The target is a thymidylate kinase-like domain-containing protein from Candidatus Moranbacteria. The sequence shown may be a single domain of it.

Target sequence: MNIFFHHHTLPRIALFATLRYMKCITFSGVDGSGKSTQLQMLREKLERENWNVAYFHATEFSLANKIARFFKGQKTFEPGKEKAVTKASFFSLIIRQKFLLIDIFRFHLFLRKLKKENCDYLLSDRYFYDSVINMEYLASGRYLLFLSFIDAFIPRPDLALYFDAMPENIMSRINPPEQGIEYLRTKQELFQKKIKDWNMTVIDASKEKEIIFQEITEKNND

The site is a largely helical surface, rich in phenylalanine, leucine and isoleucine, with some positively charged side chains among them. The binder is a 65-residue minibinder made of two helices joined by a loop.

Starting binder sequence: MTEEDRRELRRLKREFARRMHALARRVREAYEGDEDGAEEEIARLYLAASAVYDRMALIIGSYLP

The two are predicted to dock like this:
């Protein structure tokens, strides 16, 4: 029997949410898709309704980003060759996958703290889903065995929103991503492959913000 | 890639899967209330799985240009 296929059988993390109910809502998508605006609008509504709302940002939380920034300048004096750059890129992916799992464990502890503090809602500006997509993008089809197991450890949000923005609309912004439209199209394709597995609600980012907000509040009331 | 390395990678993949499953069980137990020593045990299990992955990465890396 091929053990490789058995990693699908790891229990989904949603079973770990056994303490006081807290609703976790995540906002995934590229910059300029309107996700931060919608997050802020929802936060304000919930706080007016006297719910305790916590905020989480996956990129700010990342230990690997914190460590990489600290060590980056001290590591750069090694002479680079095409082969050395390629191997460093491969080992960088290995290290990134390992730190992502550490961040997920740190997040589990954070969730327990929030539940003990009687937090009612957690609103996540990006999530580990975004981190997985970014990793798959950087890997460009290379082996990501560790990453396939990592998905099973991600706590399942109650509502996972994916803001699907047209790449052309994002490229028309004042500060479009330097990687260009193919970067946006590739990330869009990667997210599309995960919608079913992650049970994501797709938000058409081209709609007016009040219409989008109504859709989000209706999904939250389901 | 040599046949010896292919066999070793298959062995390491099975061992990695075993260690990741053990890690998942311990995490679930901590959430179900068995928190005594959980941080230290989860760290030990993580490092054990990570070590297997490092050995796989070294084999694969030896074949990269």
């Amino acid at each position: 029997m091929n053990i490789f296929f058995h990693h699908h059988t790891l229990p989904r993390i949603a079973l770990f949410a056994t303490l006081r109910y807290m609703k976790c809502i995540t906002f995934s998508g590229v910059d300029g898709s309107g996700k931060s605006t919608q997050l802020q609008m929802l936060r304000e509504k919930l706080e007016r309704e006297n719910w305790n709302v916590a905020y989480f940002h996956a990129t700010e939380f990342s230990l690997a980003n914190k460590i990489a920034r600290f060590f980056k300048g001290q590591k750069t004096f090694e002479p680079g060759k095409e082969k050395a750059v390629t191997k460093a890129s491969f080992f960088s992916l290995i290290i990134r996958q390992k730190f992502l799992l550490i961040d997920i464990f740190r997040f589990h502890l954070f969730l327990r703290k929030l539940k003990k503090e009687n937090c009612d809602y957690l609103l996540s500006d990006r999530y580990f889903y975004d981190s997985v997509i970014n990793m798959e993008y950087l890997a460009s089809g290379r082996y990501l065995l560790f990453l396939s197991f990592i998905d099973a450890f991600i706590p399942r949000p109650d509502l996972a929103l994916y803001f699907d923005a047209m790449p052309e609309n994002i490229m028309s912004r004042i500060n479009p991503p330097e990687q260009g439209i193919e970067y946006l199209r590739t990330k869009q394709e990667l997210f599309q492959k995960k919608i079913k597995d992650w049970n994501m609600t797709v938000i058409d980012a081209s709609k007016e913000k009040e219409i989008i907000f109504q859709e989000i509040t209706e999904k939250n009331n389901d | 890639m040599t046949e010896e390395d292919r066999r070793e990678l298959r062995r390491l993949k099975r061992e990695f899967a075993r260690r990741m499953h053990a890690l998942a069980r311990r995490v679930r137990e901590a959430y179900e209330g068995d928190e005594d020593g959980a941080e230290e045990e989860i760290a030990r299990l993580y490092l054990a799985a990570s070590a297997v992955y490092d050995r796989m990465a070294l084999i694969i890396g030896s074949y990269l240009p």

All structures and binding effects here are computed, and none is measured. Every mutation is in the binder, and each design is built from the running best and compared with it, beginning with the starting sequence.

## Design 1

Should F16→V + E39→L bind the target worse than the running best?

Prediction: Yes, it should bind worse. In the binder's first helix, F16 lies against the target's L145, F146 and F149, whereas the smaller valine reaches only F149. In the second helix, L39 settles against the target's L109, which the glutamate only grazes. The lost hydrophobic coverage may outweigh that gain, though the two mutations are not tested separately.

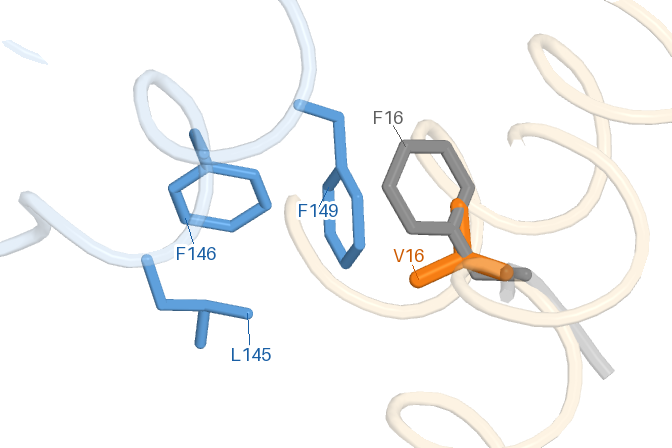
F16→V beside the target's L145, F146 and F149, with the old side chain in gray, the new one in orange and target residues in blue. Each close-up shows one of several predicted models, with close polar atoms joined by dashes; the discussion ignores those that don't recur across predictions.

## Design 2

Does E35→H + Y53→R cost us any predicted binding?

Prediction: Yes, a great deal, and the binder cannot be placed reliably. E35, in the connecting loop, forms a salt bridge with the target's R112 that histidine cannot reproduce. Y53, in the second helix, rests against the target's I94 and F146 and hydrogen-bonds to Q97 and the F146 backbone. Arginine would bring positive charge into this greasy spot near the target's K98, so either mutation could be responsible.

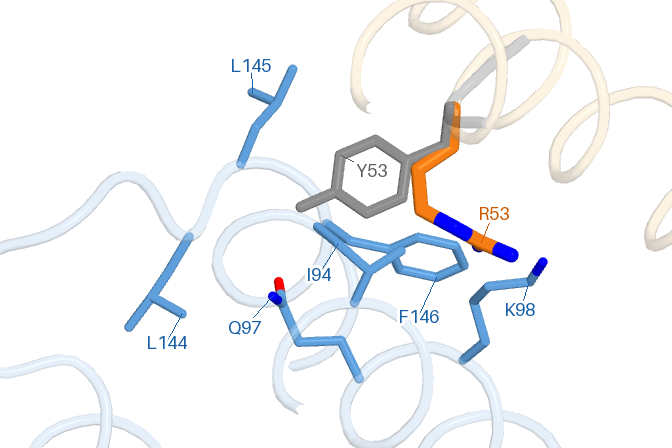
Y53→R laid onto the earlier design's pose, with the target's I94, Q97, K98, L145 and F146.

## Design 3

Does P65→I bring about stronger predicted binding than that of the running best?

Prediction: No, binding weakens sharply. The binder's last residue, P65, only brushes the target's K83, T86 and K87, and isoleucine finds no lasting partner. Elsewhere, the binder's Y53 gains contact with the target's K98. These contacts do not explain so large a drop, although proline's rigid ring may help shape the tail.

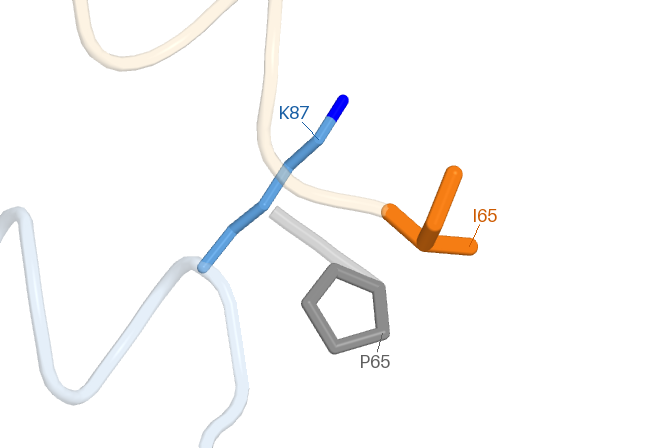
P65→I beside the target's K87.

## Design 4

We need a binder at least as good as the running best. Is Y53→H + A57→S predicted to clear that bar?

Prediction: Yes, and it surpasses it. Like the tyrosine, H53 contacts the target's I94 and F146. It gives up the hydrogen bonds to Q97 and the F146 backbone, but adds contact with L145 and Y143 and a hydrogen bond to Y143. One turn along, S57 touches the target's F90 and I94 just as alanine does.

The binder also shifts: its D34 forms a salt bridge with the target's R112, E35 makes a backbone hydrogen bond with that arginine, and Y46 reaches the target's F146. The smaller ring may allow this new seating, but neither mutation is isolated. Both are carried forward.

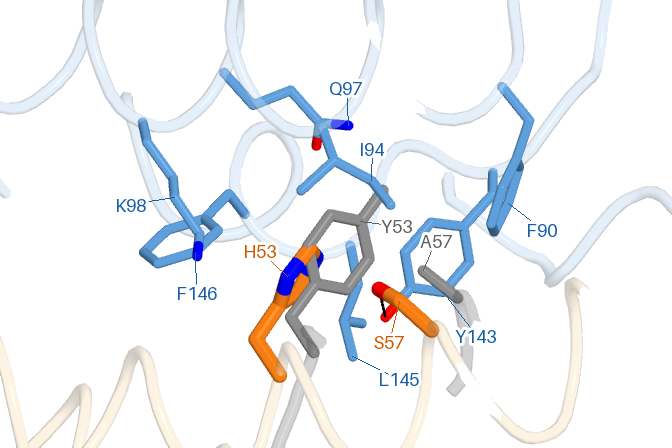
Y53→H + A57→S among the target's F90, I94, Q97, K98, Y143, L145 and F146.

## Design 5

Should we expect A24→L + Y31→Q + Y46→K to bind worse than the running best?

Prediction: Yes, far worse, with no dependable placement on the target. In the first helix, A24 sits against the target's F153, where leucine may be too bulky, and Y31 leans on the target's H108 and L111. In the second, Y46 spans the target's L101, I102, F105 and F146 and hydrogen-bonds to the K98 backbone. Lysine seems a poor substitute for that broad ring, though all three mutations may contribute.

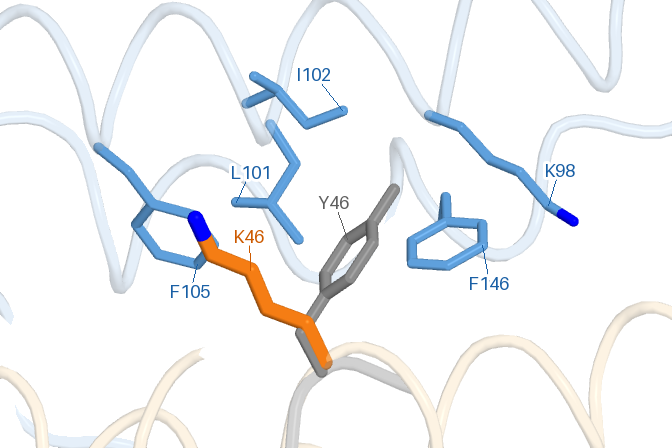
Y46→K laid onto the earlier design's pose, with the target's K98, L101, I102, F105 and F146.

## Design 6

Does F16→Y + E35→Q cost anything in modelled binding?

Prediction: Yes, the loss is large, and no trustworthy complex emerges. Tyrosine adds a hydroxyl where the binder's F16 meets the target's nonpolar L145, F146 and F149, and burying it without a partner would be costly. Glutamine could keep the backbone hydrogen bond between E35 and the target's R112, but it removes a negative charge near that arginine. Their separate effects are unknown.

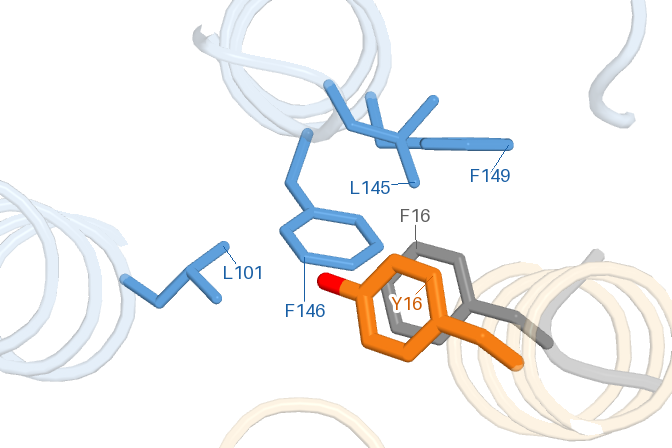
F16→Y with the target's L101, L145, F146 and F149.

## Design 7

Is F16→L expected to bind more strongly than the running best?

Prediction: No, it binds much more weakly. Leucine keeps contact with the target's F146 but loses L145 and F149. Farther off, the binder's D34 and E35 lose their links to the target's R112, and Y46 parts from the target's F146. In this sequence, the smaller side chain appears to loosen the fit well beyond its own position.

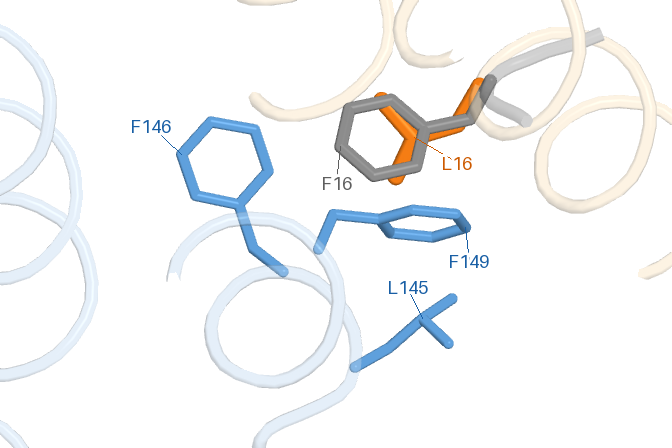
F16→L beside the target's L145, F146 and F149.

## Design 8

Is L23→M + D34→E + S50→N predicted to be at least as good as the running best?

Prediction: No, it falls short. M23, in the first helix, keeps leucine's contacts with the target's F105 and F153. E34 only skims the target's R112, losing aspartate's salt bridge, and N50 touches the target's K98 without serine's hydrogen bond. The binder's V27 gains the target's H108, while Y46 loses the target's F146. The missing polar links are a plausible cause, but no single mutation can be blamed.

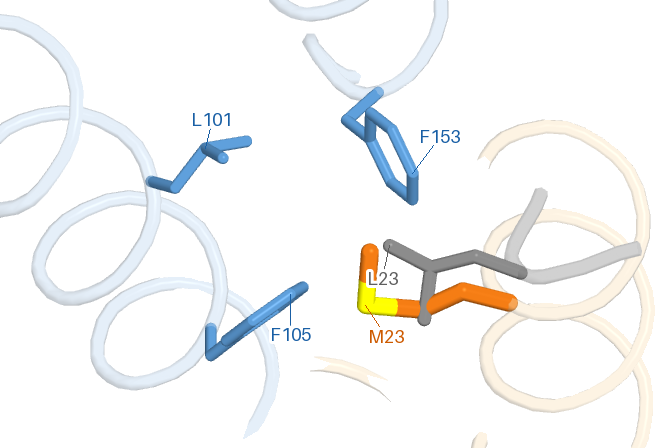
L23→M with the target's L101, F105 and F153.

## Design 9

Should the F16→N + S50→P variant bind worse than the running best?

Prediction: Yes, much worse, and its position on the target is uncertain. Asparagine would put a small polar amide against the target's L145, F146 and F149. Proline removes the hydroxyl that bonds to the target's K98 and probably distorts the binder's second helix. Either could be enough.

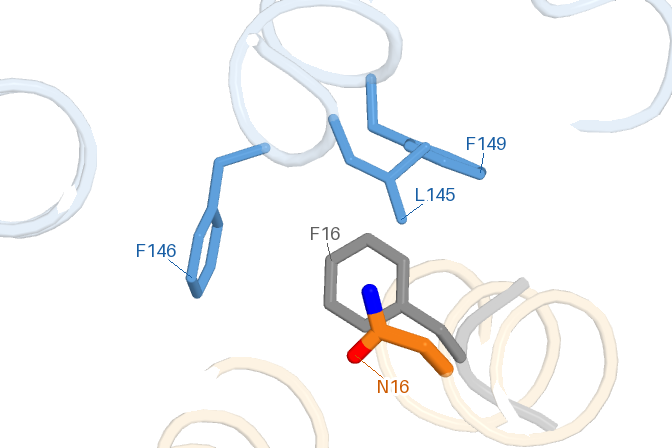
F16→N laid onto the earlier design's pose, with the target's L145, F146 and F149.

## Design 10

Do we lose any predicted binding with Y46→M + I60→H?

Prediction: Yes, heavily, and no convincing bound arrangement is found. Methionine is hydrophobic, but lacks the ring with which Y46 covers the target's L101, I102, F105 and F146, and the hydroxyl that reaches the K98 backbone. Late in the second helix, I60 nestles against the target's I3, F90 and Y143, where the more polar histidine may fit badly.

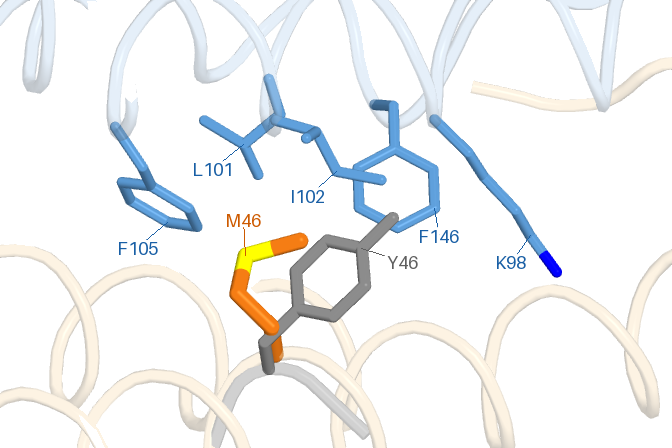
Y46→M laid onto the earlier design's pose, with the target's K98, L101, I102, F105 and F146.

## Design 11

Does D34→E + S57→A + G61→A give stronger computed binding than the running best?

Prediction: Yes, stronger binding results. The longer E34 trades the salt bridge with the target's R112 for one with K115. A57, back to its starting identity, keeps the target's F90 but not I94. Where glycine scarcely reaches F90, the methyl group of A61 meets both the target's F90 and F91.

The binder's tail also draws in, with L64 against the target's V85 and T86 and the P65 backbone hydrogen-bonded to that of the target's K87. The binder's Y46 loses the target's F146. Alanine favors helices, so a steadier helix end may help, though the gain belongs to the set. All three mutations are carried forward.

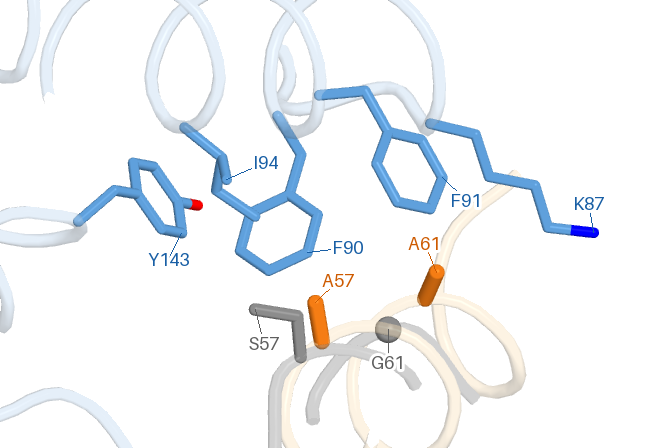
S57→A + G61→A with the target's K87, F90, F91, I94 and Y143.

## Design 12

Should K13→R + D54→Q + A57→L at least match the running best?

Prediction: No, it falls far short. In the first helix, K13 touches the target's F5, whereas arginine only brushes L145. Q54 loses aspartate's salt bridge with the target's K98 and finds nothing in its place. L57 reaches the target's I94 as well as F90, but the binder's A61 loses F90 and F91, and L64 loses the target's V85. The bulkier leucine may prop the helix end away, compounding the lost charge pair.

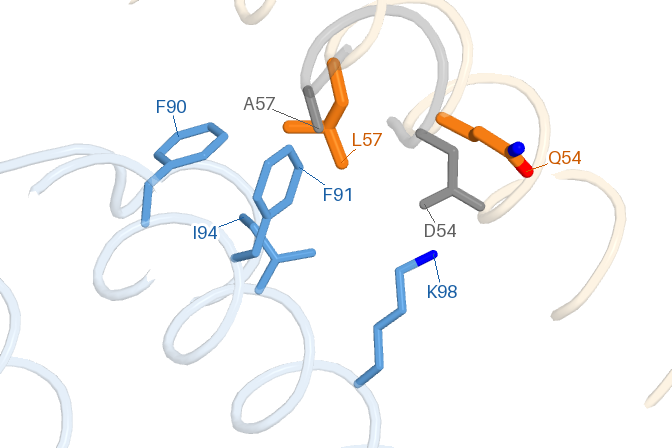
A57→L + D54→Q with the target's F90, F91, I94 and K98.

## Design 13

Would K13→F + R25→P + A61→N be expected to bind worse than the running best?

Prediction: Yes, far worse, and the binder has no credible placement. R25 has no lasting target contact, but proline there could kink the first helix. Asparagine is larger and more polar than the alanine tucked against the target's F90 and F91. The effect of phenylalanine at position 13, near the target's F5, cannot be separated from these.

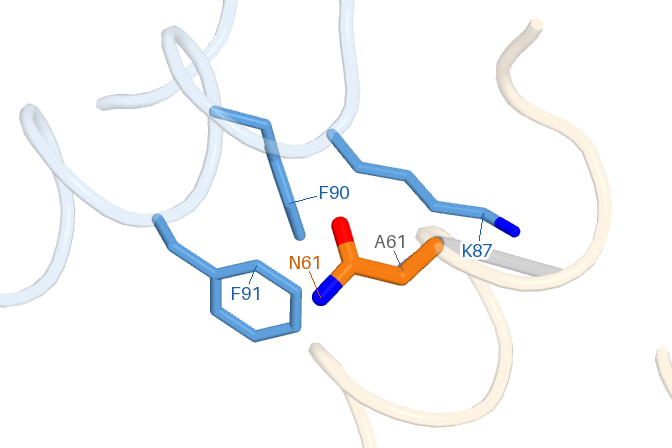
A61→N laid onto the earlier design's pose, with the target's K87, F90 and F91.

## Design 14

Does F16→W + A61→G + L64→S carry a cost in predicted binding?

Prediction: Yes, a large one, leaving the bound position unresolved. Tryptophan may be too big for the space beside the target's L145, F146 and F149. Glycine removes the methyl group facing the target's F90 and F91, and serine removes the tail's hydrophobic contact with the target's V85, T86 and F90. Both ends of the binder may therefore suffer.

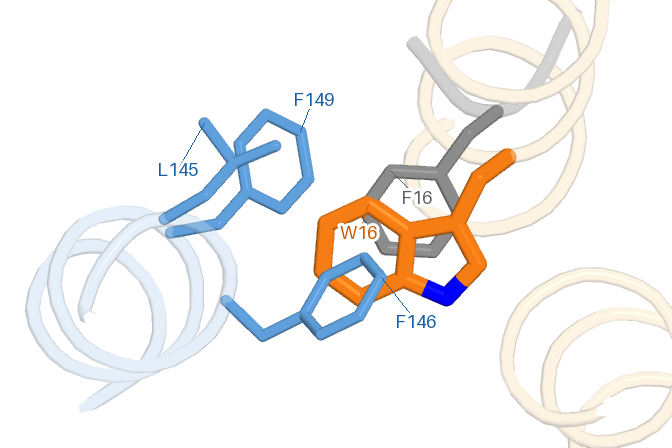
F16→W with the target's L145, F146 and F149.

## Design 15

Does A22→E strengthen modelled binding over the running best?

Prediction: No, binding is about the same. Neither side chain at this first-helix position has a persistent target contact, which probably explains why a charge is tolerated. The binder's R28 gains a hydrogen bond to the target's A152 backbone, while Y31 loses contact with the target's own F16. The mutation is not kept.

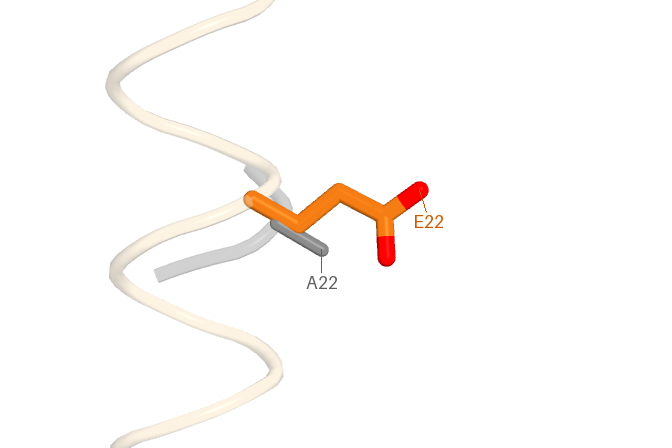
A22→E, with no target residue close enough to be drawn.

## Design 16

The running best sets the bar. Is R25→I + H53→I predicted to clear it?

Prediction: No, it misses by a wide margin. Position 25 stays clear of the target. H53 contacts the target's I94, L145 and F146, but isoleucine keeps only F146, adds K98, and the binder shifts.

Along the first helix, F16, M20 and L23 lose the target's L145, F146 and F153, respectively, while M20, V27 and Y31 gain the target's L101, H108 and R112. A branched side chain at 53 may seat the binder less well than a flat ring, though an indirect effect from position 25 remains possible.

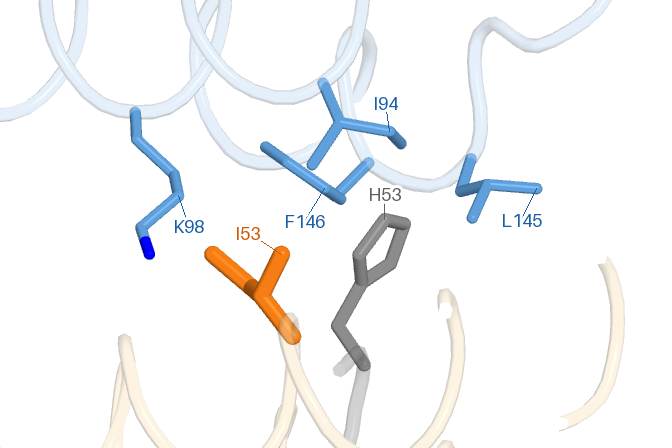
H53→I with the target's I94, K98, L145 and F146.

## Design 17

Should D36→V + E39→D + L64→Y bind worse than the running best?

Prediction: Yes, much worse, with no reliable fit to the target. Valine removes the salt bridge between the binder's loop residue D36 and the target's R112. Aspartate shortens E39, which only grazes the target's L109 and R112, and is less favorable in a helix. Tyrosine may crowd the spot L64 occupies among the target's V85, T86 and F90. The share of each is unknown.

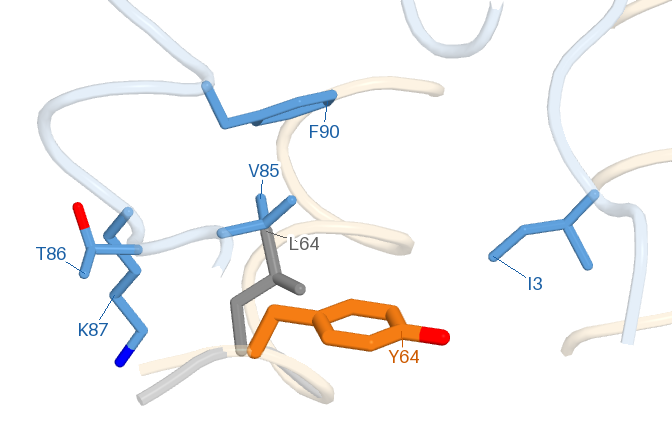
L64→Y laid onto the earlier design's pose, with the target's I3, V85, T86, K87 and F90.

## Design 18

Does F16→L, made in the present running best, cost us any predicted binding?

Prediction: No, it gains binding. Leucine now keeps phenylalanine's contacts with the target's L145, F146 and F149. The binder's Y46 and A49 gain the target's F146, and H53 gains the target's K98, while Y31 loses the target's F16.

The same mutation fares very badly in design 7, whose sequence differs only at positions 34, 57 and 61. Perhaps the better-anchored tail now holds the binder in place, letting a smaller side chain bring the second helix closer to the target's F146. The mutation is kept.

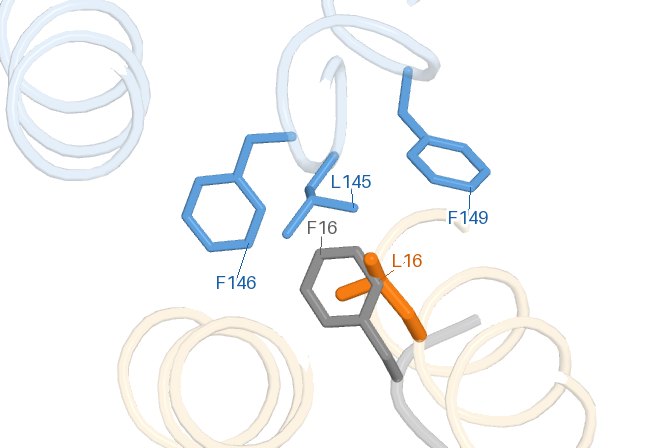
F16→L with the target's L145, F146 and F149.

## The final design

Design 18 is the best overall, carrying F16→L + D34→E + Y53→H + G61→A relative to the start. It is predicted to bind far better than the starting binder, and its interface is modelled with confidence.

Final binder sequence: MTEEDRRELRRLKRELARRMHALARRVREAYEGEEDGAEEEIARLYLAASAVHDRMALIIASYLP

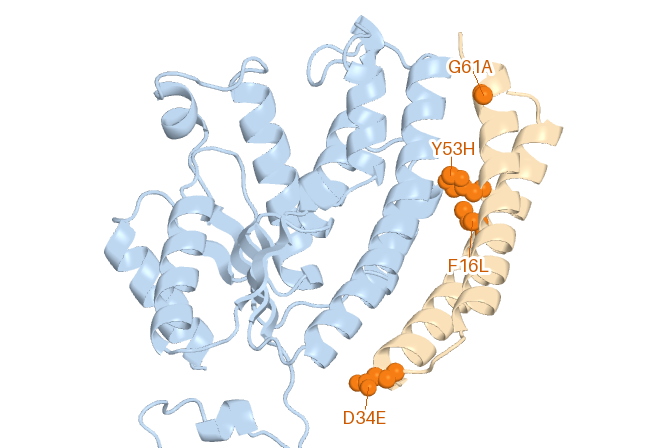
The whole final complex, with the target in pale blue, the binder in pale orange and the side chains that differ from the start as orange spheres.

## What this target wants

The predictions favor a broad hydrophobic face with polar links to the target's lysines and R112. Because most mutations come in groups, many preferences at single positions remain inferences.

On the binder's first helix, L16, A17, M20, L23, A24 and V27 together cover the target's L145, F146, F149, F153 and F105. Position 16 favors leucine or phenylalanine, depending on the rest of the sequence. Position 22 faces no target residue and accepts glutamate.

On the second helix, the predictions favor Y46 across the target's L101, I102, F105 and F146, and a compact ring capable of hydrogen bonding, histidine, at 53. S50 and D54 supply a hydrogen bond and a salt bridge to the target's K98. Near the target's F90 and F91, small side chains at 57 and 61, both alanine, accompany the hydrophobic I60 and L64, with P65 ending the chain. The connecting loop is best kept acidic, facing the target's R112 and K115.

The predictions argue against proline within the helices, polar or oversized residues at 16, bulk at 57 or 61, removing the partners of the target's K98, and replacing Y46 or swapping P65 for isoleucine. They also show that a mutation rejected in one sequence can help once other parts of the interface have changed.